Target, a GNAT family N-acetyltransferase: MTEHESAQQEQGQQQGRGTVRLRRGAAEDAGAVTQVFLASRAAAMPYLPRVHSDEDTLAWITHVVLPDSTVWVAESEQGDVLGFASLEGTELDHLYLRPDVLRRGIGSRLLAQVREASPEELTLHVFQRNTAARAFYERHGFTAVDFNDGSRNEENEPDATYRWVAGG

Starting nanobody, numbered sequentially along its chain: EVQLVESGGGVVQPGGSLRLSCAASGSFVSLLLMYWYRQAAGIERELIATITSNGIAKYVDSVKGRFTISRDNSENTMYLQMNSLRAEDTGLYYCAAKPPYPRSRSDYWGQGTLVTVSS

Computed backbone of the complex, before any changes:
């Protein structure tokens, strides 16, 4: 189930602490990407049960997400990872930002990178109660195409499938 | 890279019991969300039970009280204890699994084990 923190944020100009740089994620980013993943989910979706330990989550990001997906990270001038997105085929699996960098347009920039890599279509999944993420994707041209009661995800939380099609 | 192998199917009389096993091998199998499905001839596969990586089980109404799903992560094996079996429980029973934090990646599937409940 894919969830995204950047959806609480409209597009905006890069402000404040210098320039944010987007780059491809690498194996060395596993720790920082894991911390963004955990912090973003805890802040945006406190109602989700804690199913996996931090150690298991790091192992999954290290050995599954980074090797099996195309990953981009957003990085501060100081080299801190502020957010990331992961793409597997046409599925946007993850798009998360640190909670303290919302409303800076970083999520929109990450999504633009994903669209360059999958220029005809994207699919993603988001929890129904994550209304900020849903609003973000709707503003970016995604449409909800399926809703379910969550019985098939490990959190038992109702989710939705969203799709974007170029020109459509 | 994840492989699932079911065992324990067979022929049993109505009212009887069977215990199915699903052995998982591959990377990160202890993190998988795991399921039992069944398929009667000419019918679509039916989800019957799920179990999370930390052991939380759920069941469809038709098997509640009769079937128990469990797992042993030290042996990477999931079980389905089936009691009070009925003729309508006859079918091919599949083990399936999903990785953590669900993605578009397809489920992993076993080949199935046949359960026949007959007089």
């Amino acid at each position: 189930m894919t969830e995204h923190e950047s959806a609480q944020q409209e597009q905006g100009q890069q402000q404040g602490r210098g320039t944010v740089r987007l780059r491809r994620g690498a194996a060395e980013d596993a720790g920082a990407v894991t911390q963004v993943f955990l912090a973003s989910r805890a802040a945006a979706m406190p109602y989700l049960p804690r199913v996996h330990s931090d150690e298991d989550t790091l192992a999954w990001i290290t050995h599954v997400v980074l090797p099996d997906s195309t990953v981009w990270v957003a990085e501060s001038e100081q080299g801190d990872v502020l957010g990331f997105a992961s793409l597997e085929g046409t599925e946007l699996d993850h798009l998360y930002l640190r909670p303290d960098v919302l409303r800076r347009g970083i999520g929109s920039r990450l999504l633009a990178q994903v669209r360059e890599a999958s220029p005809e279509e994207l699919t993603l999944h988001v929890f129904q109660r994550n209304t900020a993420a849903r609003a973000f994707y709707e503003r970016h041209g995604f449409t909800a195409v399926d809703f379910n009661d969550g019985s098939r995800n490990e959190e038992n939380e109702p989710d939705a499938t969203y799709r974007w099609v170029a020109g459509g | 890279e994840v492989q699932l192998v079911e065992s324990g199917g067979g022929v049993v009389q109505p009212g009887g019991s069977l215990r199915l096993s699903c052995a998982a091998s591959g990377s990160f199998v202890s993190l998988l969300l795991m399921y039992w499905y069944r398929q009667a001839a000419g019918i679509e596969r039916e989800l019957i039970a799920t179990i999370t990586s930390n052991g939380i089980a759920k069941y469809v109404d038709s098997v509640k009280g009769r079937f128990t799903i469990s797992r042993d992560n030290s042996e990477n094996t999931m079980y389905l204890q089936m009691n009070s079996l009925r003729a309508e429980d006859t079918g091919l029973y599949y083990c399936a699994a999903k990785p953590p934090y669900p993605r578009s990646r397809s489920d992993y599937w076993g080949q199935g084990t046949l359960v026949t409940v007959s007089s």

All structures and binding effects described here were predicted by computation, and none was measured.

The predicted change in binding for the binder edit F28Y was an increase. In CDR1, F28 had rested against the target's helical residues A59, H63 and V64. Tyrosine kept a ring against H63 and added a hydrogen bond to it, which may have suited this partly polar patch. This design became the incumbent, the base for further edits.

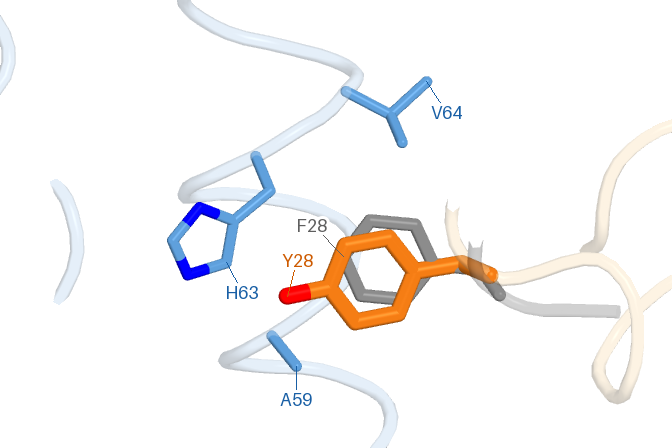
F28Y beside target A59, H63 and V64, with the old side chain in gray, the new one in orange and target residues in blue. Throughout, dashed lines are the polar contacts of just the one model drawn; the text follows the consensus of the predictions, so the two can differ.

The Y35F variant of the binder gained predicted affinity and became the incumbent. Both rings at this CDR1 position lay against target R152, so the hydroxyl was apparently dispensable. Elsewhere, binder R103 exchanged a salt bridge to target E88 for contacts with M1 and H125, so the benefit may have been partly indirect.

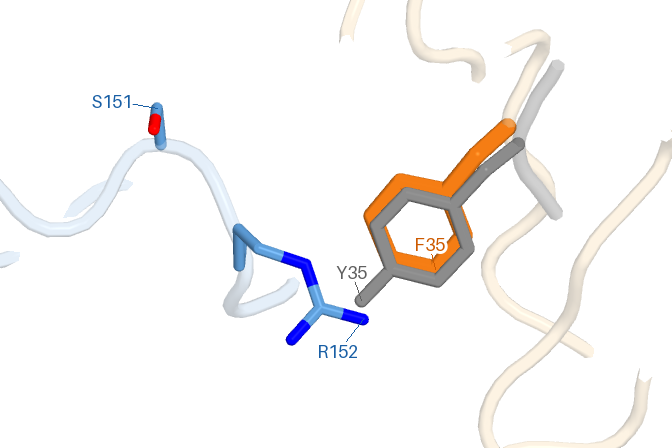
Y35F beside target S151 and R152.

When K58Q was introduced in CDR2, the computed verdict for binding was essentially no change. Lysine had leaned on target loop residue N156, which the shorter, neutral glutamine only grazed. The lysine's charge and contact seemed to add little, and the incumbent stood.

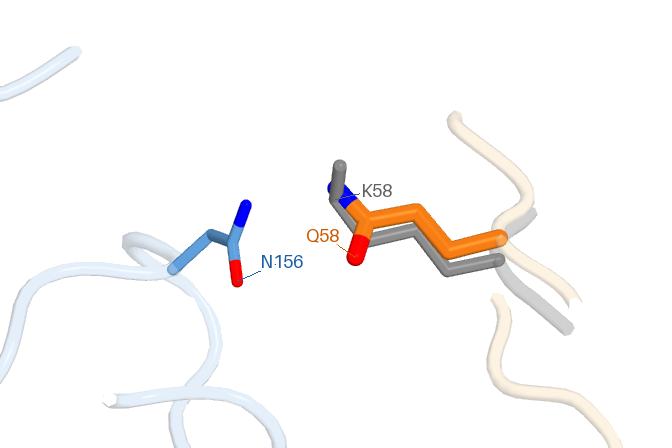
K58Q beside target N156.

For N54W, the predicted change in binding was a large decrease. The small CDR2 asparagine had only brushed target R50 and V51. There may have been too little room for an indole, but the variant could not be placed reliably, leaving the cause uncertain. N54 stayed.

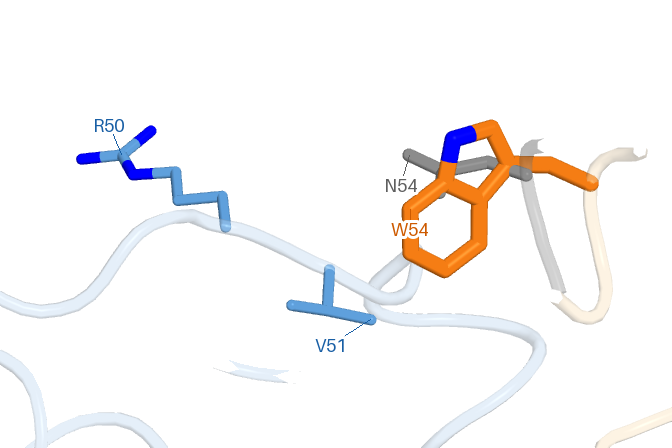
N54W near target R50 and V51.

The L31I variant lost modelled affinity and was set aside. In CDR1, leucine had touched target D56, whereas isoleucine also reached A59 and W60. Branching nearer the backbone may have suited the loop less well, though the broader contacts themselves did not explain the loss.

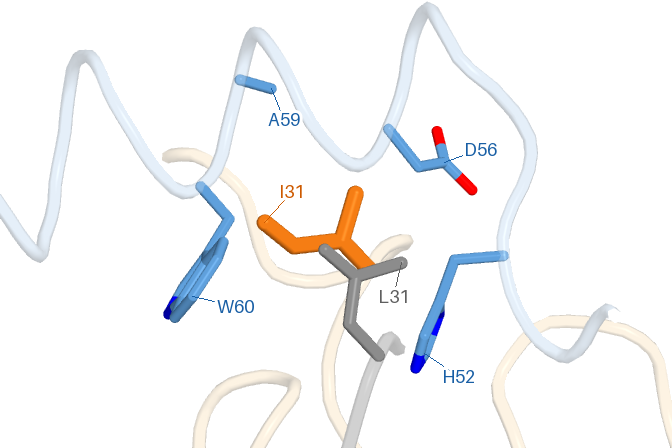
L31I among target H52, D56, A59 and W60.

With P100E in CDR3, the computed verdict was severe impairment. Proline had nestled against target H52 and W60, and no dependable arrangement of the complex emerged with glutamate. A flexible, charged residue plausibly removed both a backbone constraint and a nonpolar partner for those rings. The incumbent kept P100.

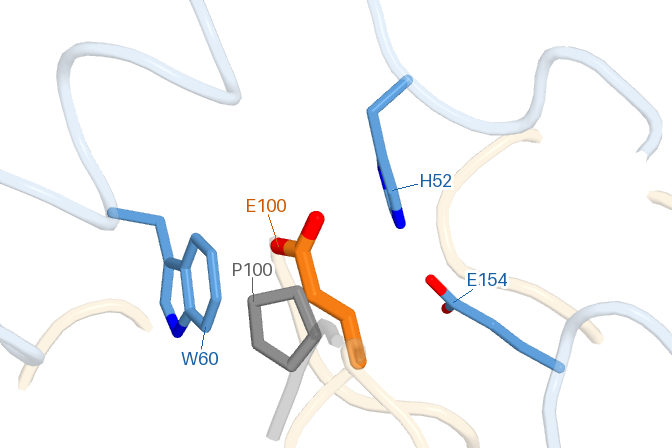
P100E near target H52, W60 and E154.

The predicted effect of K58R on binding was an increase, making this design the incumbent. Arginine lay against target N156 as lysine had, with no new contact to explain the gain. Since neutral glutamine had matched lysine, the broad, flat guanidinium group perhaps mattered more than charge alone.

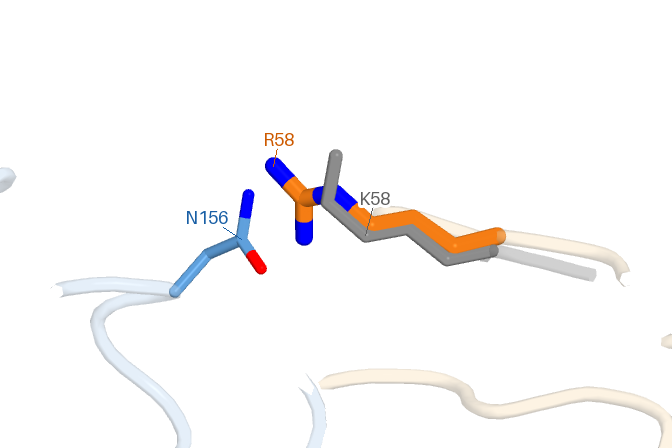
K58R beside target N156.

The P102S+R103L variant gained predicted affinity, and both CDR3 edits passed into the incumbent. P102 had lacked a steady partner, and serine only skimmed target N153. R103 had contacted target M1 and H125 and formed a salt bridge with E155, but sat near the like charge of R41. Leucine instead settled against target strand residues H125, V126, F127 and D159, along with N153, while binder R105 gained a salt bridge to D159. Better packing and less repulsion were plausible causes, although neither edit was tested alone.

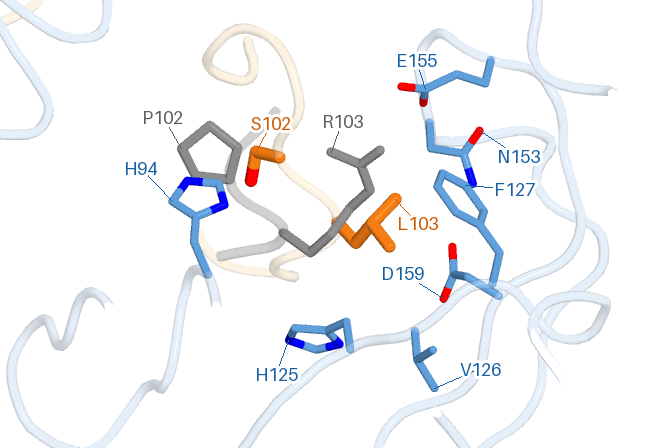
P102S+R103L among target H94, H125, V126, F127, N153, E155 and D159.

When Y28I was introduced, the verdict for modelled binding was little change, and the incumbent kept tyrosine. Isoleucine gave up the hydrogen bond to target H63 and the contact with A59, but lay against H63 and V64. Thus neither a ring nor that bond appeared essential, given suitable packing.

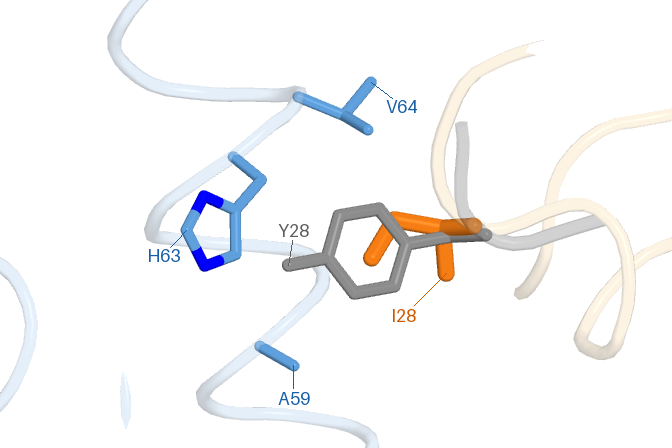
Y28I beside target A59, H63 and V64.

The computed change in binding for Y101P was a steep decrease. This CDR3 tyrosine had fitted among target F37, R41, H52, T57 and W60, with a hydrogen bond to T57 and another from its backbone to E154. Proline, which is much smaller and has no backbone NH to donate, retained only the W60 contact. The edit probably emptied a central anchoring site, and it was dropped.

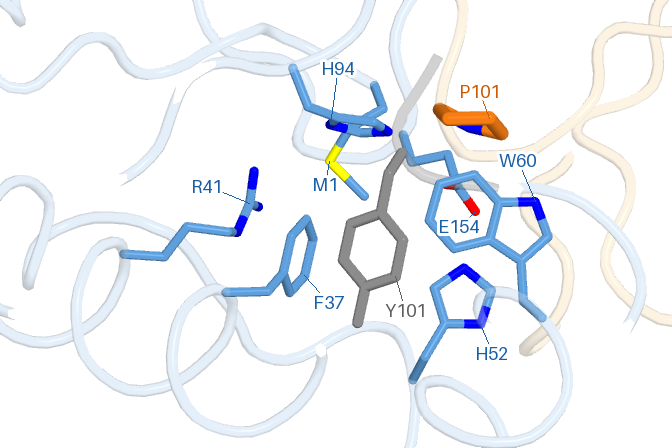
Y101P with target residues including F37, R41, H52, W60 and E154.

The L31R variant lost predicted affinity and was not carried forward. Arginine preserved leucine's contact with target D56 and added a salt bridge to it, but binder S53 lost its hydrogen bond to target H52. Together with the isoleucine result, this suggested that leucine's shape counted for more than additional contacts.

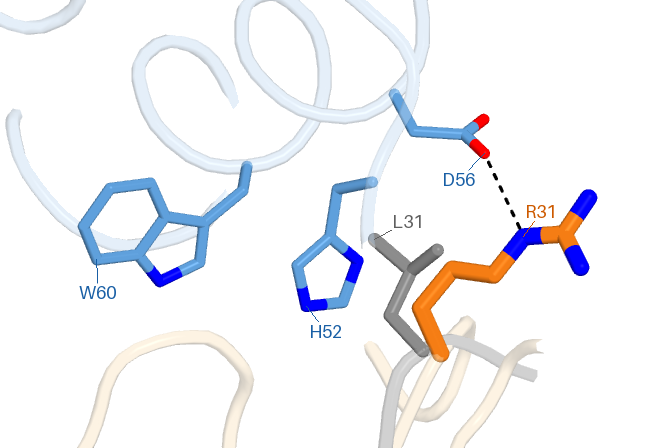
L31R near target H52, D56 and W60.

With Y28F+T52F, the verdict for predicted binding was severe impairment, and the incumbent stood. F28 shifted from target H63 toward D56 and W60. In CDR2, threonine had rested on target E154, whereas phenylalanine made only glancing contact with S151, N153 and E154. Binder L31, S53 and N54 also lost contacts. The bulkier residue may have displaced CDR2, but its effect could not be separated from that of undoing F28Y.

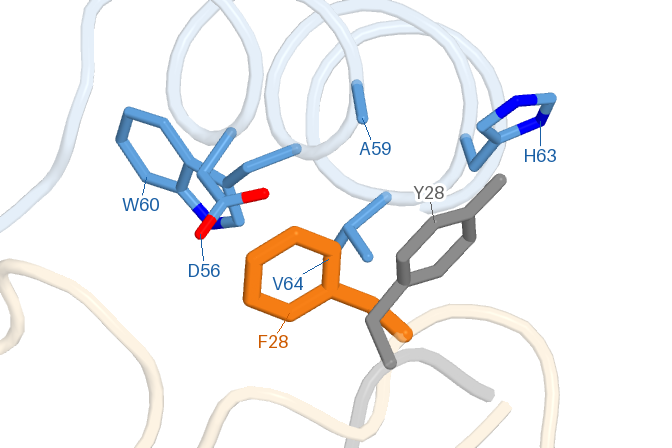
Y28F beside target D56, A59, W60, H63 and V64.

For T52H, the modelled change in binding was a decrease, so threonine stayed. The binder's new histidine remained against target E154 and hydrogen-bonded to its backbone, while binder N54 lost contact with target V51. Accommodating a ring in CDR2 may have cost more than the new bond returned.

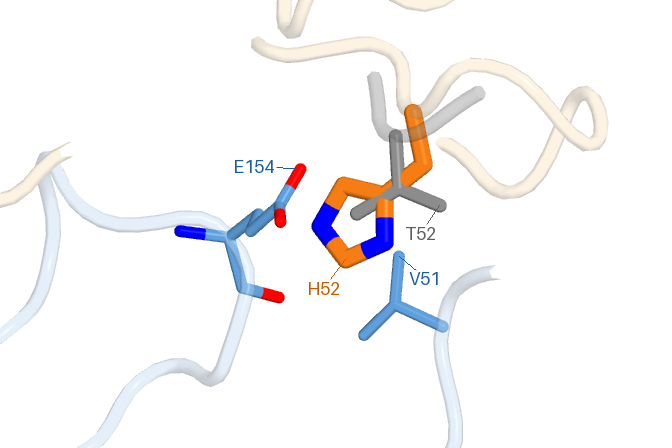
Binder edit T52H near target V51 and E154.

The F35Y+L103R variant lost computed affinity, and neither reversion was kept. Y35 had no steady partner where phenylalanine had met target R152. R103 retained most of leucine's contacts and bonded to the backbone of target H125, but again brought positive charge near R41, and binder R105 lost its salt bridge. The result agreed with the earlier designs without showing each edit's share.

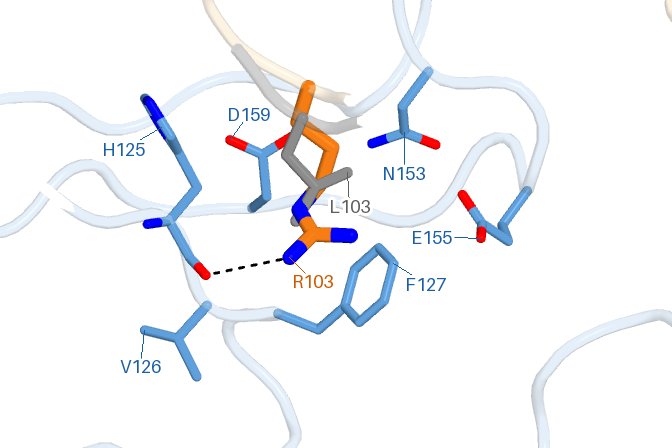
L103R among target H125, V126, F127, N153, E155 and D159.

When T52K+N54L was introduced, the predicted verdict was a large impairment, leaving the incumbent in place. Lysine kept threonine's contact with target E154 and added hydrogen bonds to its backbone and to N156. Leucine, however, scarcely reached target V51, against which N54 had packed, and binder S53 lost its bond to target H52. Either edit, or both, may have disturbed the seating of CDR2.

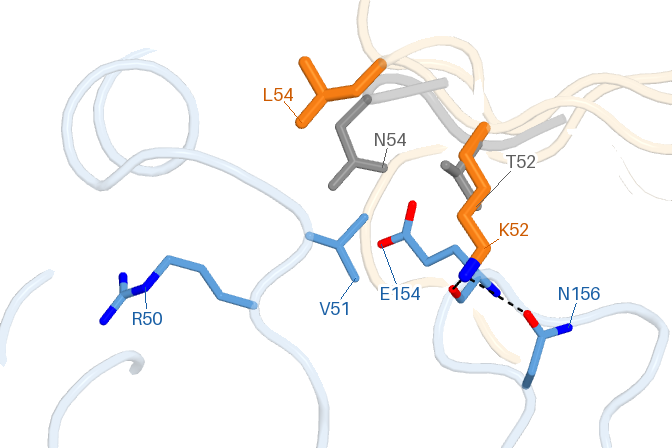
T52K+N54L near target R50, V51, E154 and N156.

The predicted change in binding for R105Y was negligible, and arginine stayed. This CDR3 position traded a salt bridge with target D159 for hydrogen bonds to D146 and N148, apparently an even exchange of polar interactions.

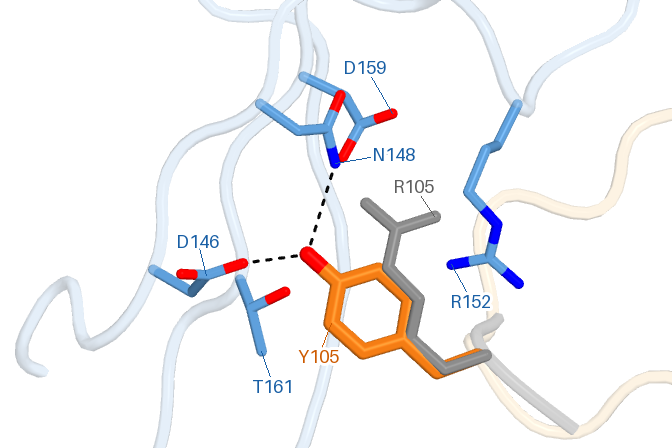
R105Y among target D146, N148, R152, D159 and T161.

The best design overall was therefore F28Y+Y35F+K58R+P102S+R103L, which had a confidently modelled interface and far better predicted binding than the start.

Its sequence: EVQLVESGGGVVQPGGSLRLSCAASGSYVSLLLMFWYRQAAGIERELIATITSNGIARYVDSVKGRFTISRDNSENTMYLQMNSLRAEDTGLYYCAAKPPYSLSRSDYWGQGTLVTVSS

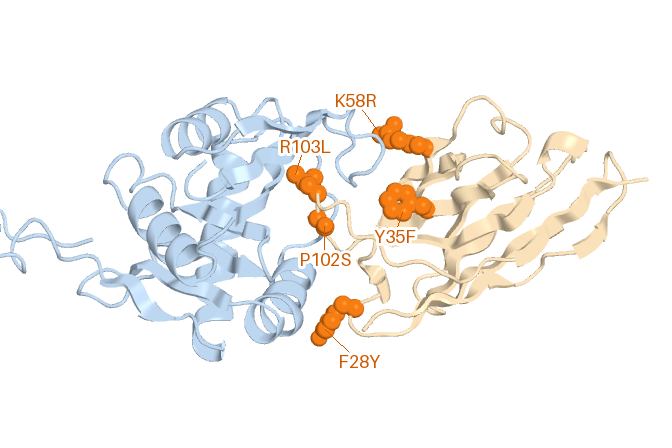
The whole final complex, with the target in pale blue, the binder in pale orange and side chains differing from the start as orange spheres.

Against this target, the predictions favored a binder anchored through CDR3, with rigid P100 against target H52 and W60 and aromatic, hydrogen-bonding Y101 among the helical residues. They also favored nonpolar L103 on the target's strands, in company with S102. In CDR1 they preferred tyrosine or isoleucine at 28, leucine at 31 and phenylalanine at 35. In CDR2 they preferred small, polar T52 and N54, with arginine at 58, while CDR3 position 105 accepted arginine or tyrosine. They disfavored the replacements tried at P100 and Y101, and larger side chains at binder positions 52 and 54. An added hydrogen bond or salt bridge did not improve predicted binding when it came with the loss of existing CDR2 contacts.